# Fitting a minibinder to a DUF2892 protein

The starting design is a 65-residue minibinder with three helices, set against a largely helical, hydrophobic face of a DUF2892 domain-containing protein from Lewinellaceae.

Target: MQATYQPLEHSPTGRVSEQTADSVNREIGQDIIDRVEQLAKNPSAIPGRLEELSKEWDVERMLETNASTLTLVGLALGLTVDRRWLILSGTVAAFLLQHGIQGYCPPLVVLRKLGFRTREEIDWERIALKAVRGDFAALNDIHDPRERARAALTFAGE

Starting binder: PKIIEILLELLKIAKEIAKENGDEETVEIVEIIIKVVEKVLKEQEEVLKKKGMDDEKIDIFILIW

Folding the sequences together gives this model.
Amino acid sequence: MQATYQPLEHSPTGRVSEQTADSVNREIGQDIIDRVEQLAKNPSAIPGRLEELSKEWDVERMLETNASTLTLVGLALGLTVDRRWLILSGTVAAFLLQHGIQGYCPPLVVLRKLGFRTREEIDWERIALKAVRGDFAALNDIHDPRERARAALTFAGE
Amino acid sequence: PKIIEILLELLKIAKEIAKENGDEETVEIVEIIIKVVEKVLKEQEEVLKKKGMDDEKIDIFILIW
Repeated sequence: MQATYQPLEHSPTGRVSEQTADSVNREIGQDIIDRVEQLAKNPSAIPGRLEELSKEWDVERMLETNASTLTLVGLALGLTVDRRWLILSGTVAAFLLQHGIQGYCPPLVVLRKLGFRTREEIDWERIALKAVRGDFAALNDIHDPRERARAALTFAGE
Repeated sequence: PKIIEILLELLKIAKEIAKENGDEETVEIVEIIIKVVEKVLKEQEEVLKKKGMDDEKIDIFILIW
């Protein structure tokens, strides 16, 4: 069975992958597959990797923080130095809106080539590692559907 | 990176202008913006350096919008 990464239909992270070159998407997905395979051979390293994943900046966070920062700078300068600085805020906000709707903005190309991953891609690795570690094994012993559903949610780390 | 320092200096100038105008509400707003921007840009710098970007490329990234 060959593992492939497939973004969830209609998710915000699916829009980013649609706006990313196929070769970049494949490289990111293959890296995830390779890493999960290596950690399956060395399970003692899984907790450390999960901690790294919990701290990883997804591409959405990078775009949002950079756009928000420039917008704030433009607003501060537009209120004090010269109203023309509001053009900076408006332009950055418009590109951020484009990202929210279409999944694209100019910095996206750079971030994806650098290997910044979507939240969905990061979560794919996280869930795969939890499954390899056996976090969901106890579900085999839970047969009541309601109890089983609640246990699954607990094991997924809600 | 030079752009982070430039942006923070511009914000400090904006704060001084608001002080000269006697606009204390704007001074407080800009002070909050300075603190938030400094923290966020430093974190973003660390993330980008971890991905192998040098200071020049980080400056370009911040401005690529």

The binder's first helix lies against the target's V73, L77, T80 and V81. Its second runs past target L72 and T69 toward W57, M62 and F116. The third brings binder F61 and I64 near target L111 and P107, and the binder's final residue, W65, nestles among target L63, L70, V92 and F95.

Every structure and effect on binding here is a computed prediction, not a measurement. Each variant is built on the best design so far and compared with it. Swaps always name binder residues.

## The first helix and the far end of the interface

Problem: Binder A14 rests against target T80. What does A14G do?

Solution: It brings a predicted gain and is kept. Glycine only grazes target T80 and V81, and binder I17 loses T80, but binder L10, L11 and I33 pick up target W85, L77 and A76, respectively. Removing the methyl group probably lets the helices settle closer.

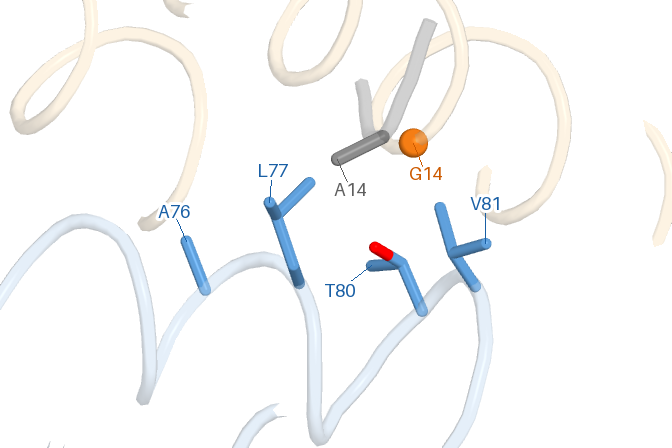
A14G near target A76, L77, T80 and V81, with the old side chain gray, the new one orange and target residues blue. Here and below, any dashes link polar atoms that lie close in one sampled model; some don't hold up in repeat predictions, and the text doesn't count them.

Problem: Binder L10 touches target L77 and W85, while binder L48 covers target M62 and F116. How does L10T+L48V fare?

Solution: The predicted loss is large. T10 keeps L77 but loses W85, and V48 hardly reaches its partners. Thinner hydrophobic contact is a likely cause, though neither swap is isolated.

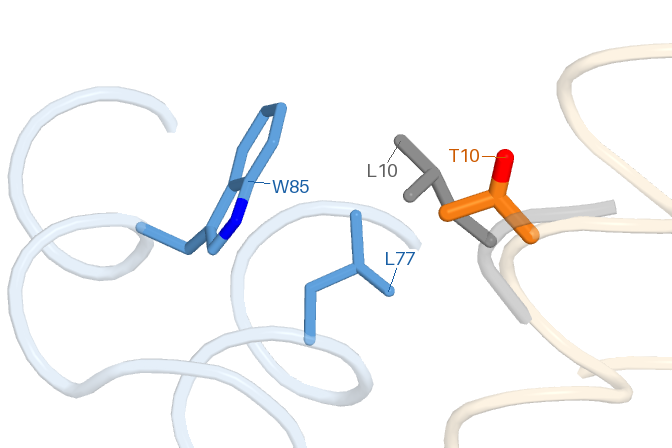
L10T beside target L77 and W85.

Problem: Binder A18 skims target T80, binder K51 lies on target F116, and binder F61 meets target N66, P107 and L111. What about A18F+K51N+F61Y?

Solution: Together they give a predicted loss. F18 now presses on T80, and N51 and Y61 keep the old partners, but binder L11, I17 and I33 lose target V73, V81 and L72. Added bulk may disturb the fit, with no single swap clearly responsible.

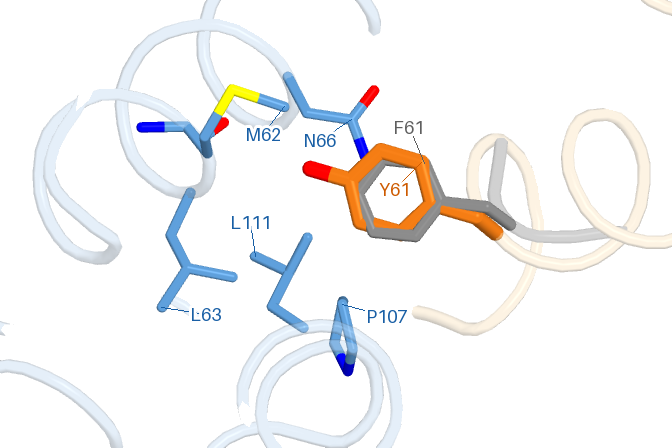
F61Y among target M62, L63, N66, P107 and L111.

Problem: Binder M53, in a loop, touches target L114. Does M53L matter?

Solution: The prediction holds level, so M53 stays. Leucine makes the same contact, suggesting that either hydrophobic side chain serves.

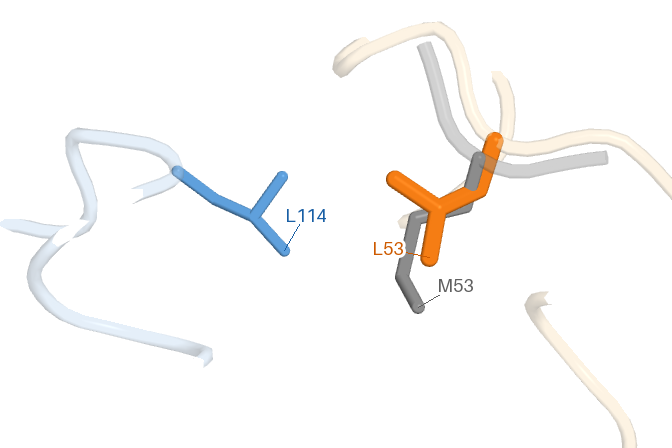
M53L next to target L114.

## The second helix and its neighbors

Problem: Binder L41 touches target T69, binder L48 meets target M62 and F116, and binder F61 meets target N66, P107 and L111. What follows from L41K+L48A+F61L?

Solution: A predicted loss follows. K41 and A48 have no lasting target contact, while L61 shifts to target M62 and makes a backbone hydrogen bond to N66. Giving up so much hydrophobic surface plausibly outweighs the new contacts.

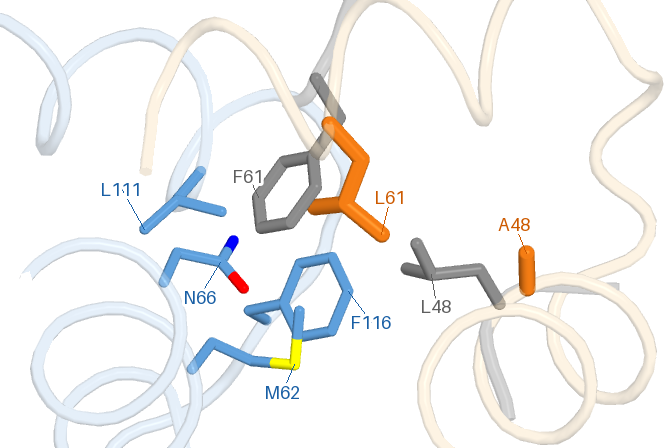
F61L and L48A near target M62, N66, L111 and F116, with the old binder overlaid on the new pose.

Problem: Binder V47 contacts target W57, M62 and F116, and binder I64 contacts target P107. What happens with V47P+I64S?

Solution: The pair earns a predicted gain and is carried forward. Both keep their partners. Binder K51 adds target L114, binder I62 makes a backbone hydrogen bond to target N66, and binder W65 trades N66 for target L96. Proline usually strains a helix, so a helpful local shift is conceivable, but the contacts don't establish a cause.

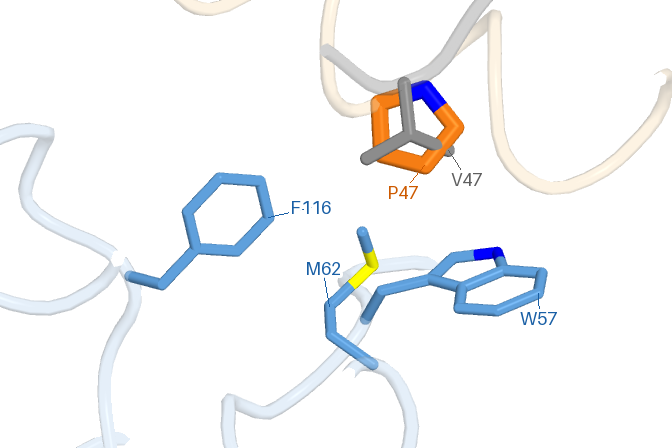
V47P against target W57, M62 and F116.

Problem: Binder Q44 touches target W57, M62 and N66 and hydrogen-bonds to the M62 backbone. What is the effect of Q44E?

Solution: This swap alone causes a large predicted loss, and the binder can no longer be placed reliably. Glutamate cannot donate a hydrogen bond to a backbone carbonyl, and its charge may be costly in this particular arrangement.

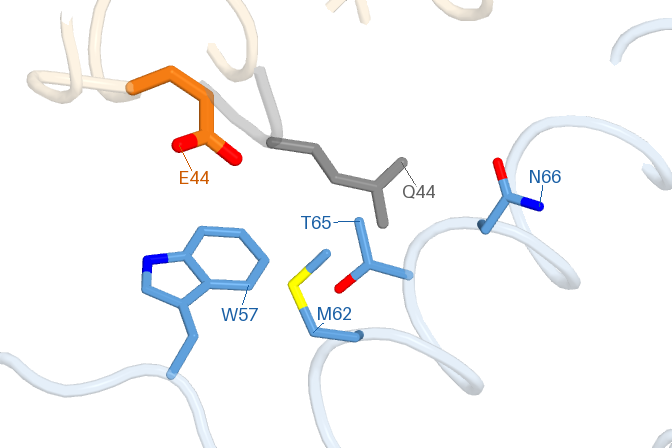
Q44E near target W57, M62, T65 and N66, with the variant overlaid on the earlier pose.

Problem: Binder L7 brushes target L70 and V73, binder V40 touches target T65, and binder L41 touches target T69. How does L7F+V40A+L41F do?

Solution: It delivers a predicted gain, and all three swaps stay. F7 fits against target L70, V73 and W85, while A40 and F41 both meet T69. Binder Q44 exchanges its bond to the target M62 backbone for one to N66. The ring at position 7 probably fills hydrophobic space better, though the credit belongs to the group.

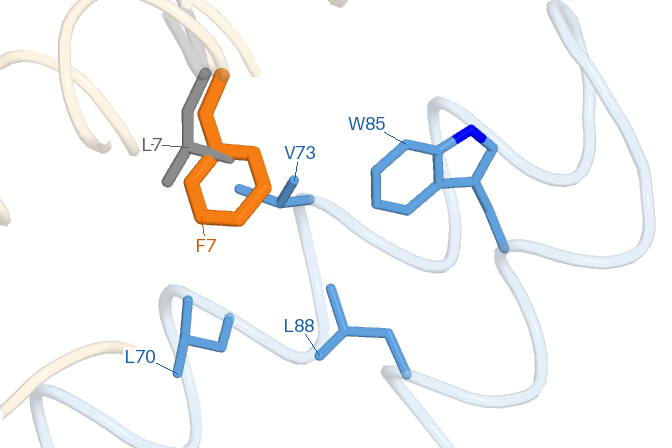
L7F among target L70, V73, W85 and L88.

## Outward faces and the rim

Problem: Binder I34 has no regular partner on the target. Does I34R change anything?

Solution: The prediction is essentially unchanged, and I34 stays. Arginine finds no partner either, which probably explains why its charge is tolerated.

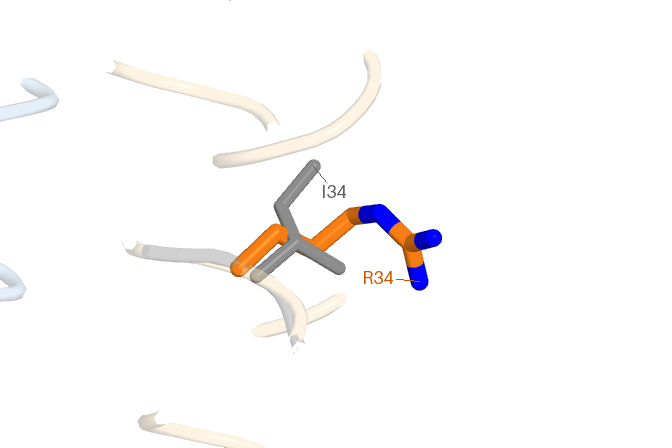
I34R, with no target residue close enough to draw.

Problem: Binder I29, I32 and K57 also lack persistent target contacts. What comes of I29L+I32T+K57G?

Solution: No clear predicted gain or loss emerges, and none is kept. L29 just brushes target L79 and the others remain out of contact, so the interface seems little affected.

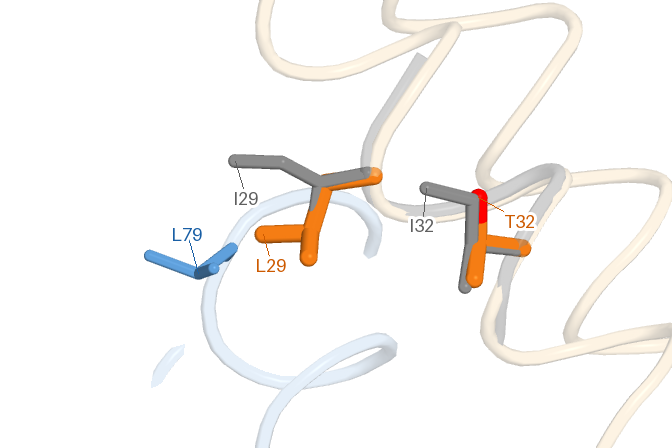
I29L and I32T, with target L79.

Problem: Binder M53 still touches target L114. How does M53L fare in this newer background?

Solution: It is a predicted tie, leaving M53 in place. Leucine holds L114, and a hydrogen bond from binder Q44 to target T69 disappears without evident cost.

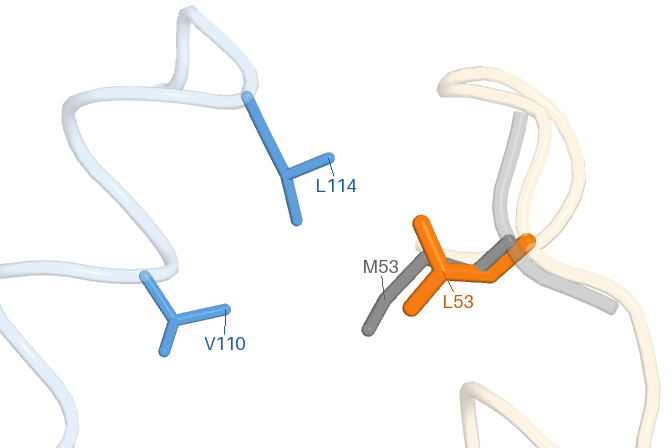
M53L beside target V110 and L114.

## Along the target's central helix

Problem: Binder L10 contacts target L77 and W85, and binder A18 skims target T80. What does L10E+A18M do?

Solution: Predicted binding stays about even, and the pair is set aside. E10 loses W85, but M18 engages T80, and binder F7 and F41 add target L88 and L70. These may compensate. Evidently a polar residue at position 10 need not cause a loss.

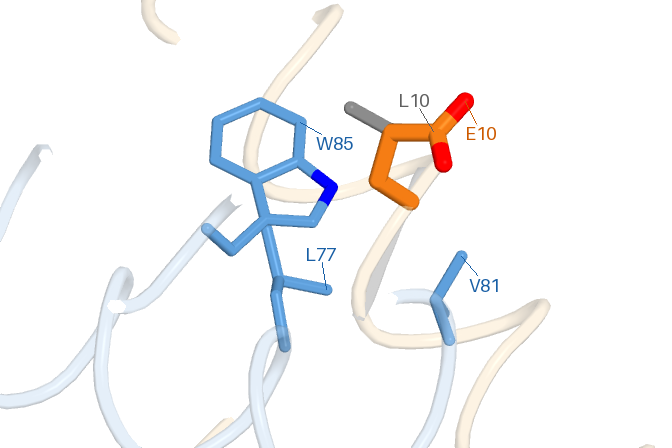
L10E near target L77, V81 and W85.

Problem: Binder K12 has no stable target contact, binder V37 touches target T69 and V73, and binder M53 touches target L114. What about K12E+V37A+M53L?

Solution: The prediction hardly moves, so nothing is adopted. E12 stays free, L53 keeps L114, and A37 only grazes its partners. Binder F7 and F41 again reach target L88 and L70, perhaps offsetting the smaller side chain.

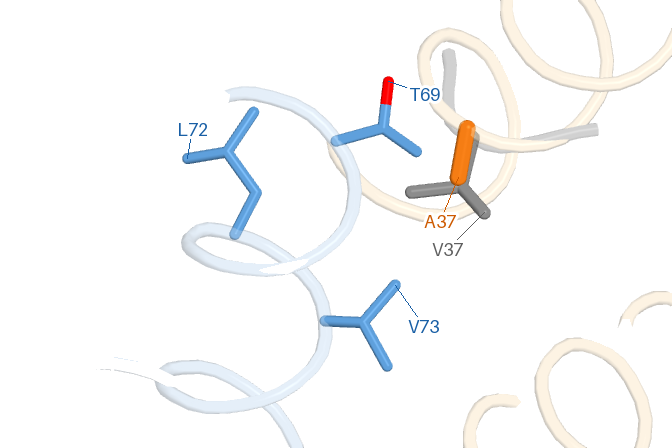
V37A facing target T69, L72 and V73.

Problem: Binder V37 and M53 have those same partners. Binder Q44 now touches target W57, M62, T65 and N66 and hydrogen-bonds to N66 and T69. How does V37A+Q44E+M53L fare?

Solution: It comes out level in the prediction and is not kept. A37 and L53 behave as before, while E44 retains W57 and the bond to N66. Unlike a backbone carbonyl, asparagine can donate a hydrogen bond to glutamate. That may be why Q44E is tolerated here, although the accompanying swaps could contribute.

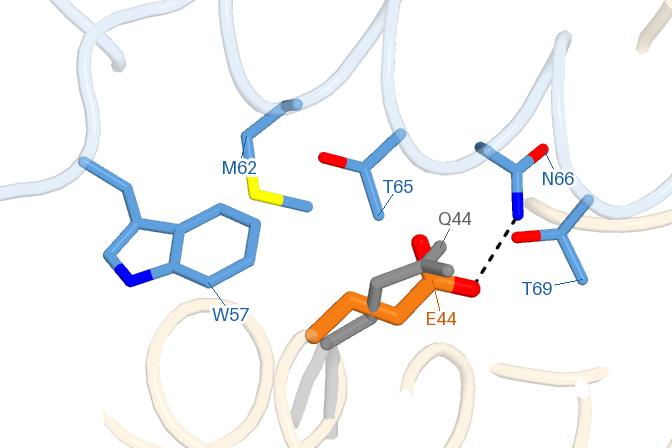
Q44E among target W57, M62, T65, N66 and T69.

## Both ends of the contact surface

Problem: Binder K51 lies against target L114 and F116 and hydrogen-bonds to the target G115 backbone. What does K51R offer?

Solution: The predicted result is a draw, and lysine stays. Arginine keeps L114 and F116 but replaces the hydrogen bond with a salt bridge to target E56, apparently an even trade.

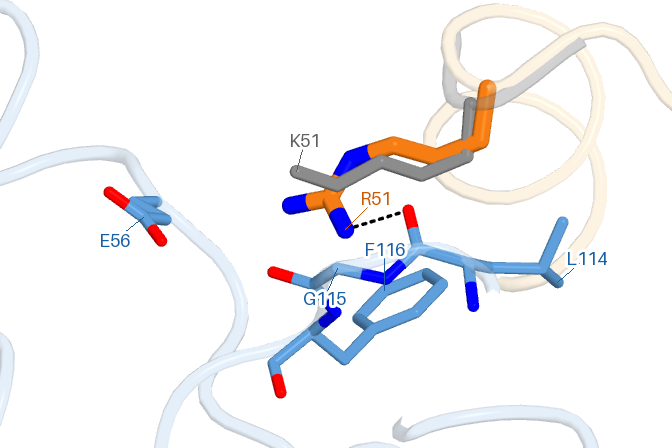
K51R near target E56, L114, G115 and F116.

Problem: Binder L11 touches target V73 and L77, binder I17 touches target V81, and binder Q44 bonds to target N66 and T69. What happens with L11Q+I17V+Q44H?

Solution: A large predicted loss results, with no dependable binding arrangement. Glutamine may suit the hydrophobic patch poorly, valine shortens the reach, and histidine changes the hydrogen-bond geometry. Any of these could be responsible.

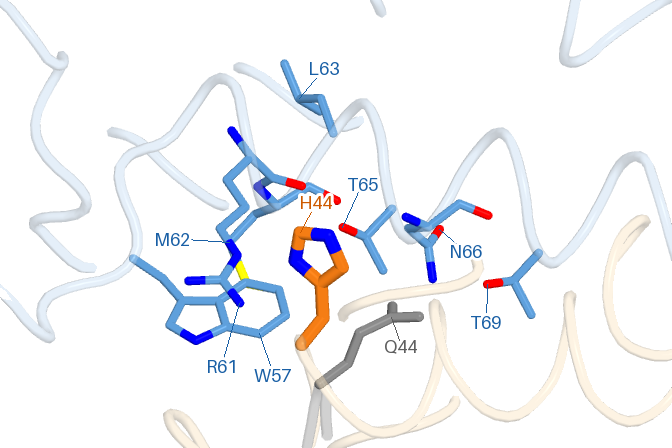
Q44H near target W57, M62, T65, N66 and T69, with the variant overlaid on the earlier pose.

Problem: Binder I29 has no consistent target contact. What does I29L do alone?

Solution: It makes no clear predicted difference and is not kept. The faint touch on target L79 is probably too small to matter.

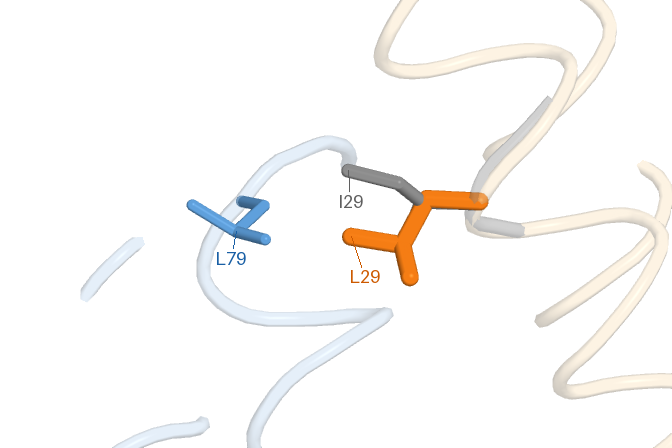
I29L next to target L79.

## What this target wants

The best design overall carries L7F+A14G+V40A+L41F+V47P+I64S. It shows a large predicted gain over the start, with a confidently modelled interface.

Final binder: PKIIEIFLELLKIGKEIAKENGDEETVEIVEIIIKVVEKAFKEQEEPLKKKGMDDEKIDIFILSW

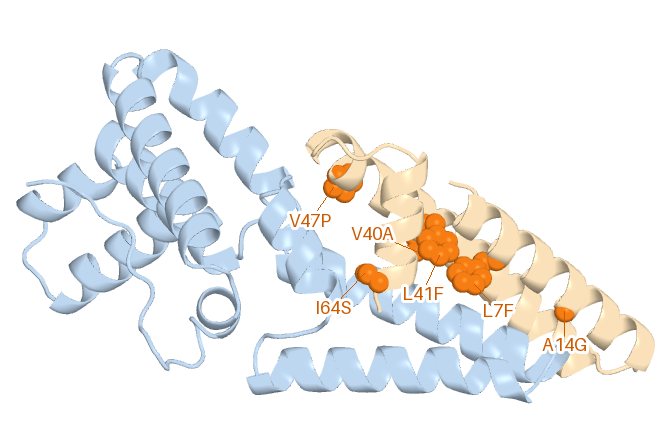
The final complex, with the target pale blue, the binder pale orange and side chains that differ from the start as orange spheres.

The predictions favor hydrophobic coverage along the target's L70, V73, L77, V81 and W85, supplied by binder F7, L10, L11 and I17, with glycine at binder position 14 leaving room. Binder I33, V37, A40 and F41 continue that coverage toward target T69. At the other end, binder P47, L48 and F61 cover target W57, M62, F116 and L111, while binder W65 holds its hydrophobic pocket, though no variant tests it. Only glycine 14 earns a predicted gain alone; the other retained swaps come in groups.

Among polar contacts, glutamine is the safest predicted choice at binder position 44, near target N66 and T69, since tolerance of glutamate depends on context. Lysine or arginine suits binder position 51, and methionine or leucine suits 53. Binder positions 12, 29, 32, 34 and 57 appear permissive.

The predictions argue against thinning several hydrophobic contacts at once. Both variants that shorten binder L48 show predicted losses, as do both that replace binder F61 and the one that makes binder L11 polar, although each includes other swaps.